# Editing a minibinder against a Parachlamydiales tetraphosphatase

The target is bis(5'-nucleosyl)-tetraphosphatase [asymmetrical] from Parachlamydiales.

Target sequence: MKLETSFGVIPLRKHSGVWEVLLVQHLGGNHWGFPKGKAEDMETSRETASRELLEETGLTIKRYLTDAEIKEHYDFIKGGEEIKKSVTYFIAEVQGKAVFQKEELFNLKWVPLFEAEAHLTFPEARNVCLQAISLFDSFDLTVN

Starting binder: MRLSRRERRRAIPRFTRGALGFLLRALDAGDEEALRKRRSIVFRQFVRDFGDRDLARRVIDYLEAQVERRREARR

The predicted pose of the binder on its target:
Amino acid sequence: MKLETSFGVIPLRKHSGVWEVLLVQHLGGNHWGFPKGKAEDMETSRETASRELLEETGLTIKRYLTDAEIKEHYDFIKGGEEIKKSVTYFIAEVQGKAVFQKEELFNLKWVPLFEAEAHLTFPEARNVCLQAISLFDSFDLTVN
Amino acid sequence: MRLSRRERRRAIPRFTRGALGFLLRALDAGDEEALRKRRSIVFRQFVRDFGDRDLARRVIDYLEAQVERRREARR
């Protein structure tokens, strides 16, 4: 049993009056999820999440929308070894033009937030998405 | 930044289509508690995004009618 920990971003934008989330499709699988990766050196969890967002998608954090964190856990087999995976996500409004990095992702897409769960492959990611939607009440309307 | 009237006319149908799917997925899962919670989320988010409680109520009424139509069709 190995333990893996990753940190990621649920990347939101308001486009044409509707909140959208960026979904990514990582290389090595045909599944859609959120950008994430492992910490390097002495990174904090937020430093890891923002770096992975930038490396995978070209996007940067405009602002974090809440102090809340969302965690997912799942197990998988790799090379005959059981891996217990934990991911912590931060919810952020992002900026820039999303361009997938061919070395990291197979594809990416923006979808309306209320539709995102239908595009996510795994139940754990769908649950992360639903938790993010439930936190919508904490988004600050005064910034508009 | 508040939306112009033209922007609102384009944004509200997009919001409503997404919201309908969001509600129908809870209905299709047979989860009436989630359906009730999601209706509340949709109402509050509409008001936050568009600033119009009367219109939000009309949109919710429309969505509830579509949910009920789907429920009847599944019997």

Every structure and effect described here is a computed prediction, not a measurement.

## Design 1: R10A and D49S

The starting binder is the first template, meaning the best design so far. Its Arg10 (helix 1) has no stable partner, while Asp49 (helix 2) forms a salt bridge with target Lys14. What does removing both charges do?

Prediction: The calculation disfavors it, and the template stays. Binder Ser49 only grazes target Lys14 and Trp19, and binder Arg48 trades its salt bridge with target Asp137 for a hydrogen bond to the target's Phe139 backbone. Either edit could be responsible.

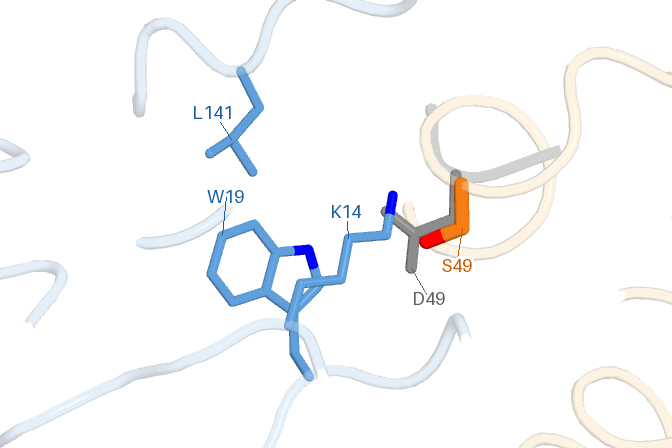
D49S near target Lys14, Trp19 and Leu141, with the old side chain gray, the new one orange and target residues blue. The close-ups each come from a single predicted structure, whose polar contacts are dashed; a bond that most other predictions lack is treated as absent in the text.

## Design 2: M1R and A11G

Binder Met1, in the opening loop, makes no lasting contact, and Ala11 in helix 1 rests against target Gly17. How do arginine and glycine fare here?

Prediction: The pair is strongly disfavored and dropped. No reliable binding pose emerges. Glycine may loosen the helix more than this template can tolerate.

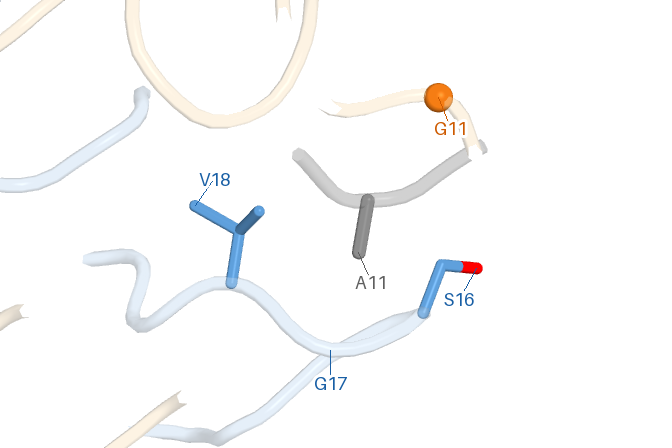
A11G overlaid on the template pose, near target Ser16, Gly17 and Val18.

## Design 3: Q45A and D49S

In binder helix 2, Gln45 lies against target Phe114 and Phe136, and Asp49 pairs with target Lys14. What if both shrink?

Prediction: This is expected to help, and it becomes the template. Binder Ala45 keeps both aromatic contacts, and binder Ile41 gains target Ser134. Binder Arg48 shifts from target Asp137 to Phe136 and the Phe139 backbone. Since D49S also appeared in Design 1, the gain plausibly comes from taking a polar amide off a hydrophobic patch, though neither edit is tested alone.

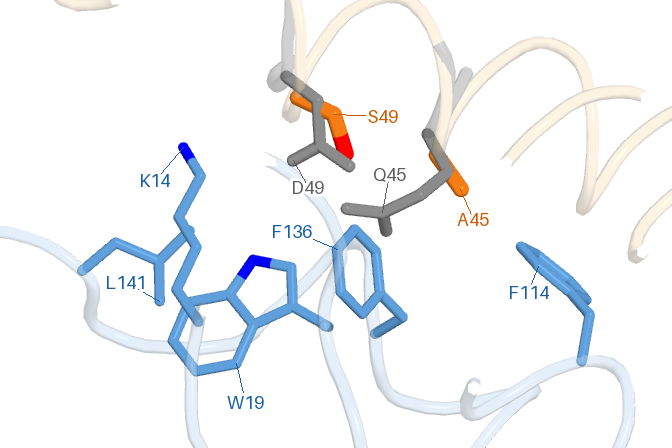
Q45A and D49S among target Lys14, Trp19, Phe114 and Phe136.

## Design 4: A19Q and R25I

In binder helix 1, Ala19 brushes target Phe114. Binder Arg25 forms a salt bridge with target Glu117, hydrogen-bonds to the target's Phe114 backbone and touches its Ala118. Can glutamine and isoleucine substitute?

Prediction: They are expected to hurt greatly and are discarded. The binder's placement becomes uncertain. Isoleucine cannot make arginine's polar bonds, a likely cost, and glutamine may crowd the interface.

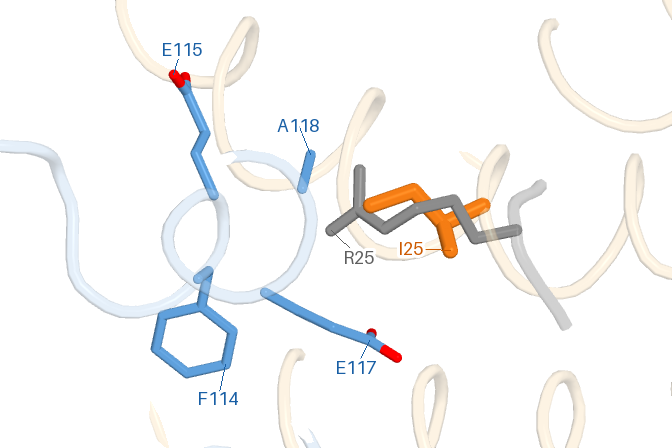
R25I beside target Phe114, Glu117 and Ala118.

## Design 5: R10T and A11M

Binder Arg10 now skims target Ser16, while Ala11 sits on target Gly17. What follows from placing threonine and methionine by this target loop?

Prediction: The calculation strongly disfavors the pair, so the template stands. Binder Met11 covers target Ser16 and Gly17, Thr10 has no stable partner, and binder Leu3 loses target Gly17. The bulkier methionine may displace that leucine.

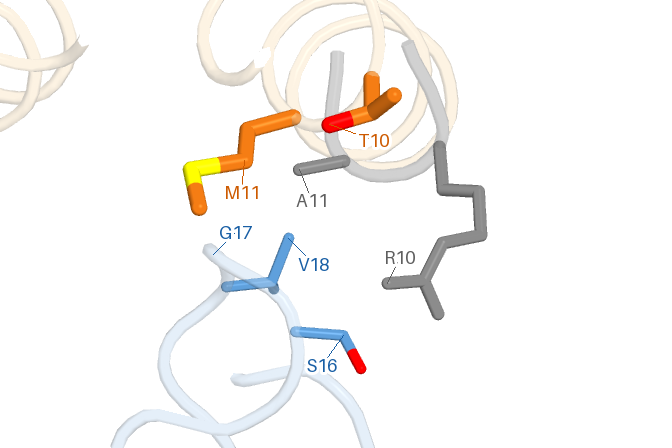
A11M and R10T by target Ser16, Gly17 and Val18.

## Design 6: G18A and A45F

Binder Gly18 (helix 1) hardly reaches target Phe114 and Glu115, and binder Ala45 contacts target Phe114 and Phe136. What does enlarging both do?

Prediction: The design is favored, and both edits carry forward. Binder Phe45 nestles among target Trp19, Leu113, Phe114 and Phe136, and binder Ala18 meets target Glu115, although binder Ile41 leaves target Ser134. The ring probably fills a hydrophobic hollow, while alanine may steady its helix. Their shares cannot be separated.

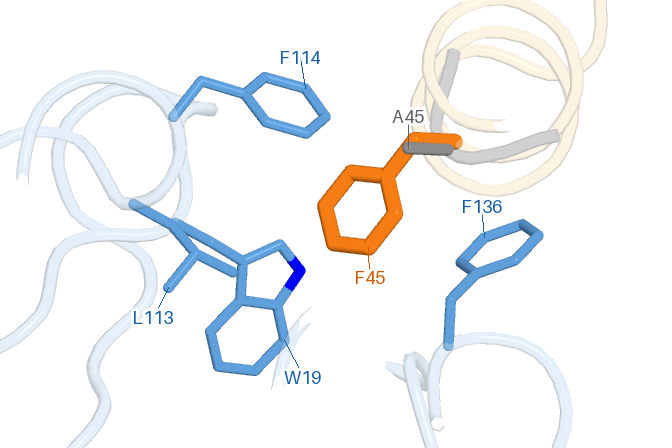
A45F with target Trp19, Leu113, Phe114 and Phe136.

## Design 7: M1R and A11G

Binder Met1 still lacks a partner, and Ala11 still rests on target Gly17. How do the edits of Design 2 fare on the current template?

Prediction: This time they are expected to help, and they join the template. Binder Arg1 grazes target Asn144, and Gly11 lightly touches target Ser16 and Val18. Binder Leu3 and Glu7 gain target Ser16, and binder Ser49 gains target Gly17. Perhaps, with the interface better anchored, losing a methyl group lets the target loop settle closer. The same edits can have opposite effects in different backgrounds.

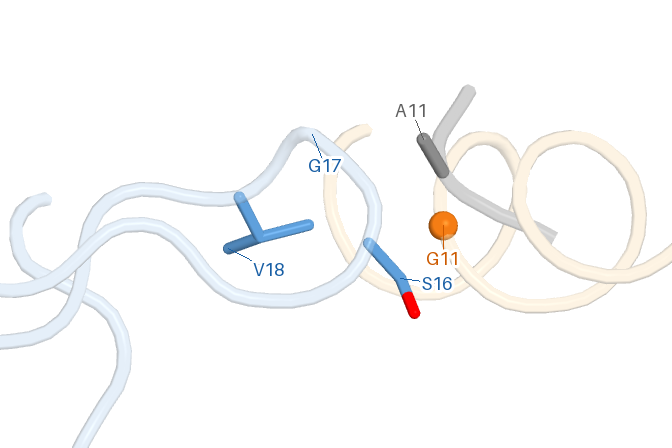
A11G next to target Ser16, Gly17 and Val18.

## Design 8: R14Y and R38W

Binder Arg14 (helix 1) pairs with target Glu20 and touches target Pro112. Binder Arg38 (helix 2) pairs with target Glu117. Can aromatic rings replace them?

Prediction: The swap is heavily disfavored and set aside. No dependable pose is found, plausibly because neutral rings cannot preserve either salt bridge.

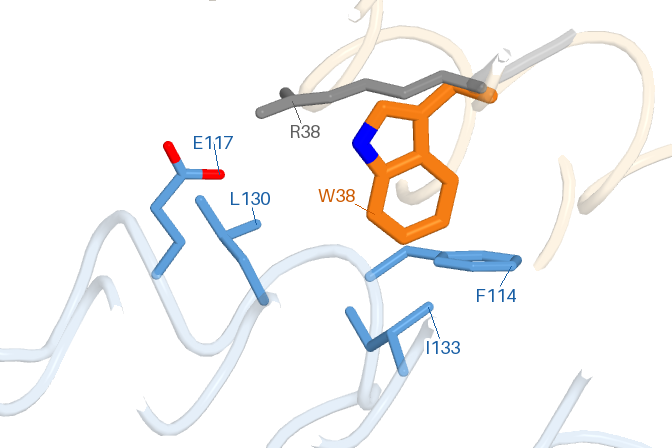
R38W overlaid on the template pose, near target Phe114, Glu117, Leu130 and Ile133.

## Design 9: R38L and V42Y

In binder helix 2, Arg38 bridges to target Glu117, and Val42 presses on target Phe114. How do leucine and tyrosine compare?

Prediction: They are expected to hurt badly, and neither is kept. The complex cannot be modelled with confidence. Leucine gives up a charge pair, and tyrosine may be too large for valine's space.

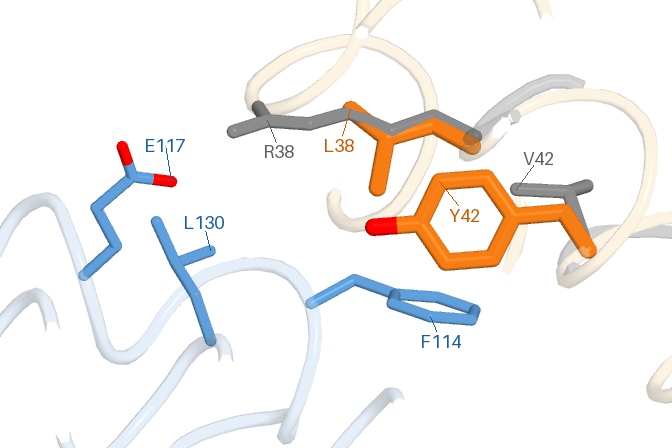
V42Y and R38L overlaid on the template pose, by target Phe114, Glu117 and Leu130.

## Design 10: L3S and R48F

Leu3, in the binder's opening loop, lies on target Ser16 and Gly17. In this template, binder Arg48 again bridges to target Asp137. What if the first turns polar and the second aromatic?

Prediction: The calculation disfavors this, leaving the template unchanged. Binder Ser3 has no lasting contact, and Phe48 leans on target Leu141. That new contact apparently does not repay the lost loop packing and salt bridge.

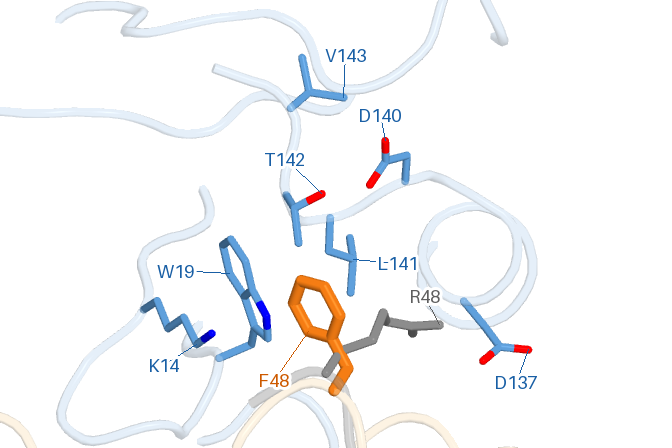
R48F near target Asp137, Asp140 and Leu141.

## Design 11: E7Q and R48A

Binder Glu7 (helix 1) touches target Ser16, and Arg48 pairs with target Asp137. What happens when both become neutral?

Prediction: The design is strongly disfavored and dropped. Binder Gln7 only skims target Ser16, Ala48 contacts target Phe136, and binder Leu3 and Ser49 lose target Gly17. Design 3 gave up the same salt bridge and was favored, so the looser hold on the target loop may also matter.

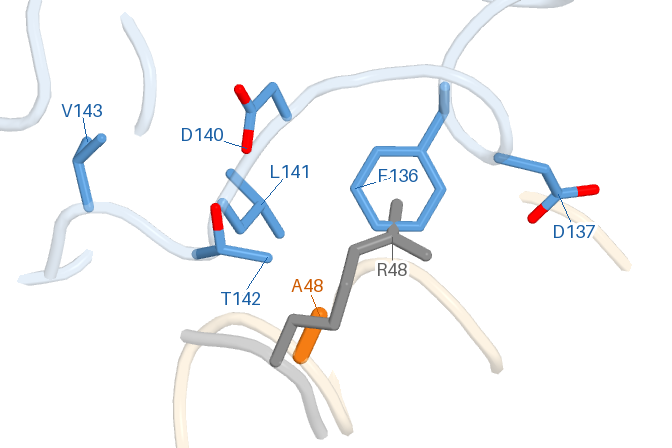
R48A beside target Phe136, Asp137 and Leu141.

## Design 12: F15V and S49D

Binder Phe15 (helix 1) lies against target Phe114, and Ser49 hydrogen-bonds to the backbone of target Gly17. What do valine and the original aspartate bring?

Prediction: They are expected to hurt greatly and are not retained. The binder has no trustworthy placement. Valine may leave a gap beside the target's ring, and aspartate may not suit the backbone contact that serine now makes.

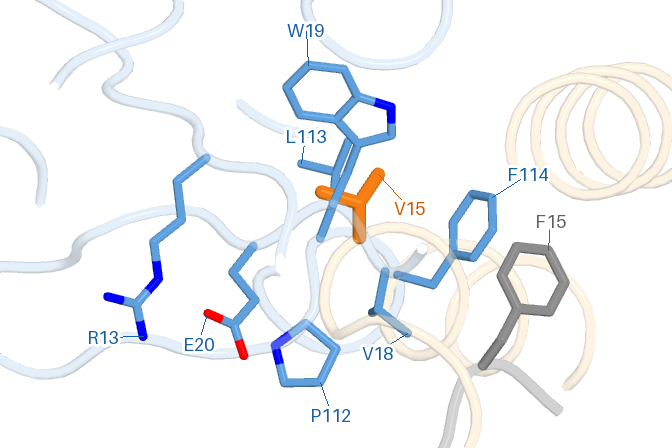
F15V overlaid on the template pose, near target Trp19, Pro112 and Phe114.

## Design 13: F45A and R48K

Binder Phe45 contacts target Trp19, Phe114, Phe136 and Asp137, and binder Arg48 pairs with that aspartate. Will alanine and lysine serve?

Prediction: The calculation heavily disfavors them, and the template holds. No convincing pose results. Lysine keeps the positive charge, so the missing ring is the likelier cause, though it is not isolated.

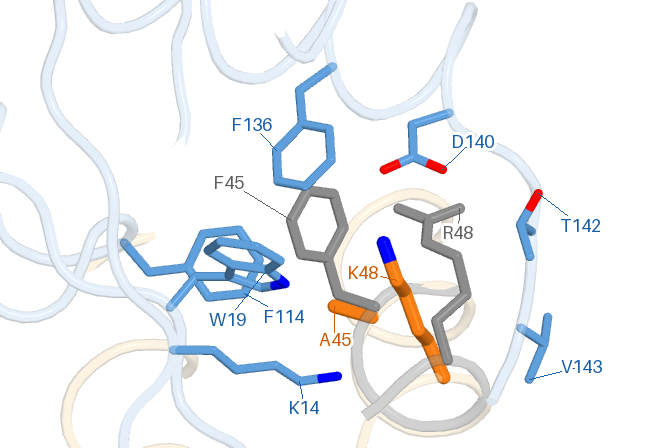
R48K and F45A overlaid on the template pose, among target Trp19, Phe114 and Phe136.

## Design 14: R14Y and A18R

Binder Arg14 bridges to target Glu20 and touches target Pro112, while binder Ala18 fits against target Pro112 and Glu115. What if the positive charge moves one helical turn?

Prediction: The move is strongly disfavored and discarded. Binder Arg18 does form a salt bridge with target Glu115, and Tyr14 rests on target Val18 and Pro112. However, the bridge to target Glu20 disappears, and binder Ile41 leaves target Phe114. The new charge pair seems unable to compensate.

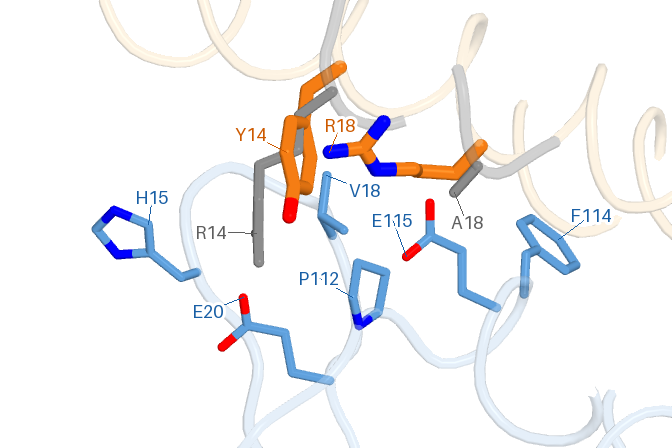
R14Y and A18R with target Val18, Glu20, Pro112 and Glu115.

## Design 15: E7Q and A18N

Binder Glu7 meets target Ser16, and Ala18 meets target Pro112 and Glu115. How do two amides fare?

Prediction: They are expected to hurt substantially, so neither stays. Binder Asn18 adds a hydrogen bond to target Glu115, but binder Gln7 and Leu3 lose their hold on the target loop. A larger residue at binder position 18 may shift helix 1, although E7Q, shared with Design 11, could also be responsible.

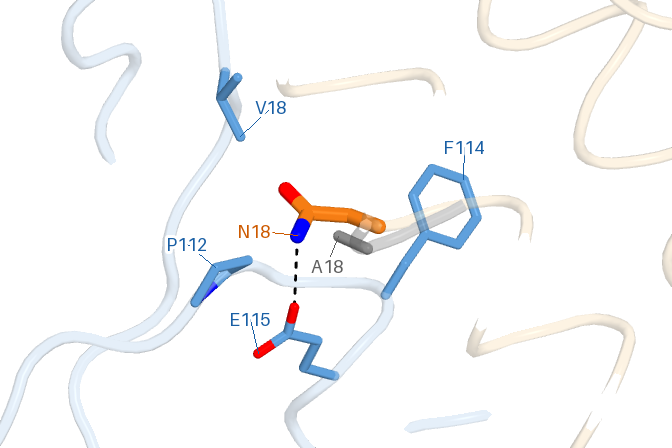
A18N near target Pro112, Phe114 and Glu115.

## Design 16: F15L and R25Y

Binder Phe15 touches target Phe114, while Arg25 engages the target's Phe114 backbone, Glu117 and Ala118. Can leucine and tyrosine fill these roles?

Prediction: The pair is strongly disfavored and left out. Binder Leu15 still reaches target Phe114, and Tyr25 lies on target Glu117 and Ala118, but without arginine's hydrogen bond and salt bridge. Binder Leu3 and Glu7 also slip off the target loop. As in Design 4, packing probably cannot replace those polar bonds.

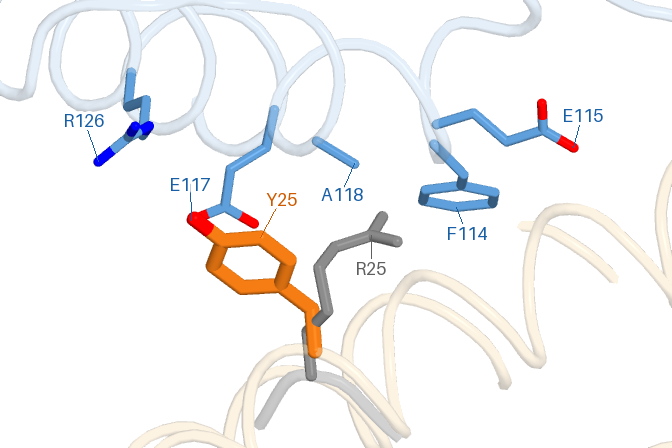
R25Y beside target Phe114, Glu117 and Ala118.

## What this target wants from a binder

Design 7 is the best overall and is strongly favored over the start, with a confidently predicted interface. It carries M1R, A11G, G18A, Q45F and D49S.

Final binder: RRLSRRERRRGIPRFTRAALGFLLRALDAGDEEALRKRRSIVFRFFVRSFGDRDLARRVIDYLEAQVERRREARR

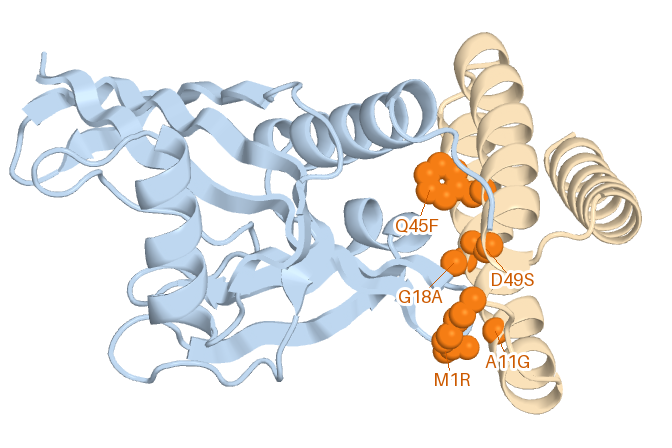
The final complex, with the target pale blue, the binder pale orange and side chains that differ from the start as orange spheres.

The predictions favor a hydrophobic center around target Phe114, built from binder Phe15, Phe22, Ile41, Val42 and Phe45, with the last ring extending to target Trp19 and Phe136. Around it, they favor arginines facing acidic residues: binder Arg14 to target Glu20, binder Arg25 and Arg38 to target Glu117, and binder Arg44 and Arg48 to target Asp137.

Small side chains appear to suit the close approaches: alanine at binder position 18, serine at 49 and, only in the later background, glycine at 11. Binder Leu3, Glu7 and Ser49 then hold the target loop at Ser16 and Gly17.

The calculations argue against replacing binder Arg14, Arg25, Arg38 or Arg48, shrinking Phe15 or Phe45, or adding bulk at positions 11, 18 or 42, even when a new polar bond appears. Because all edits come in pairs, each single-position preference remains an inference.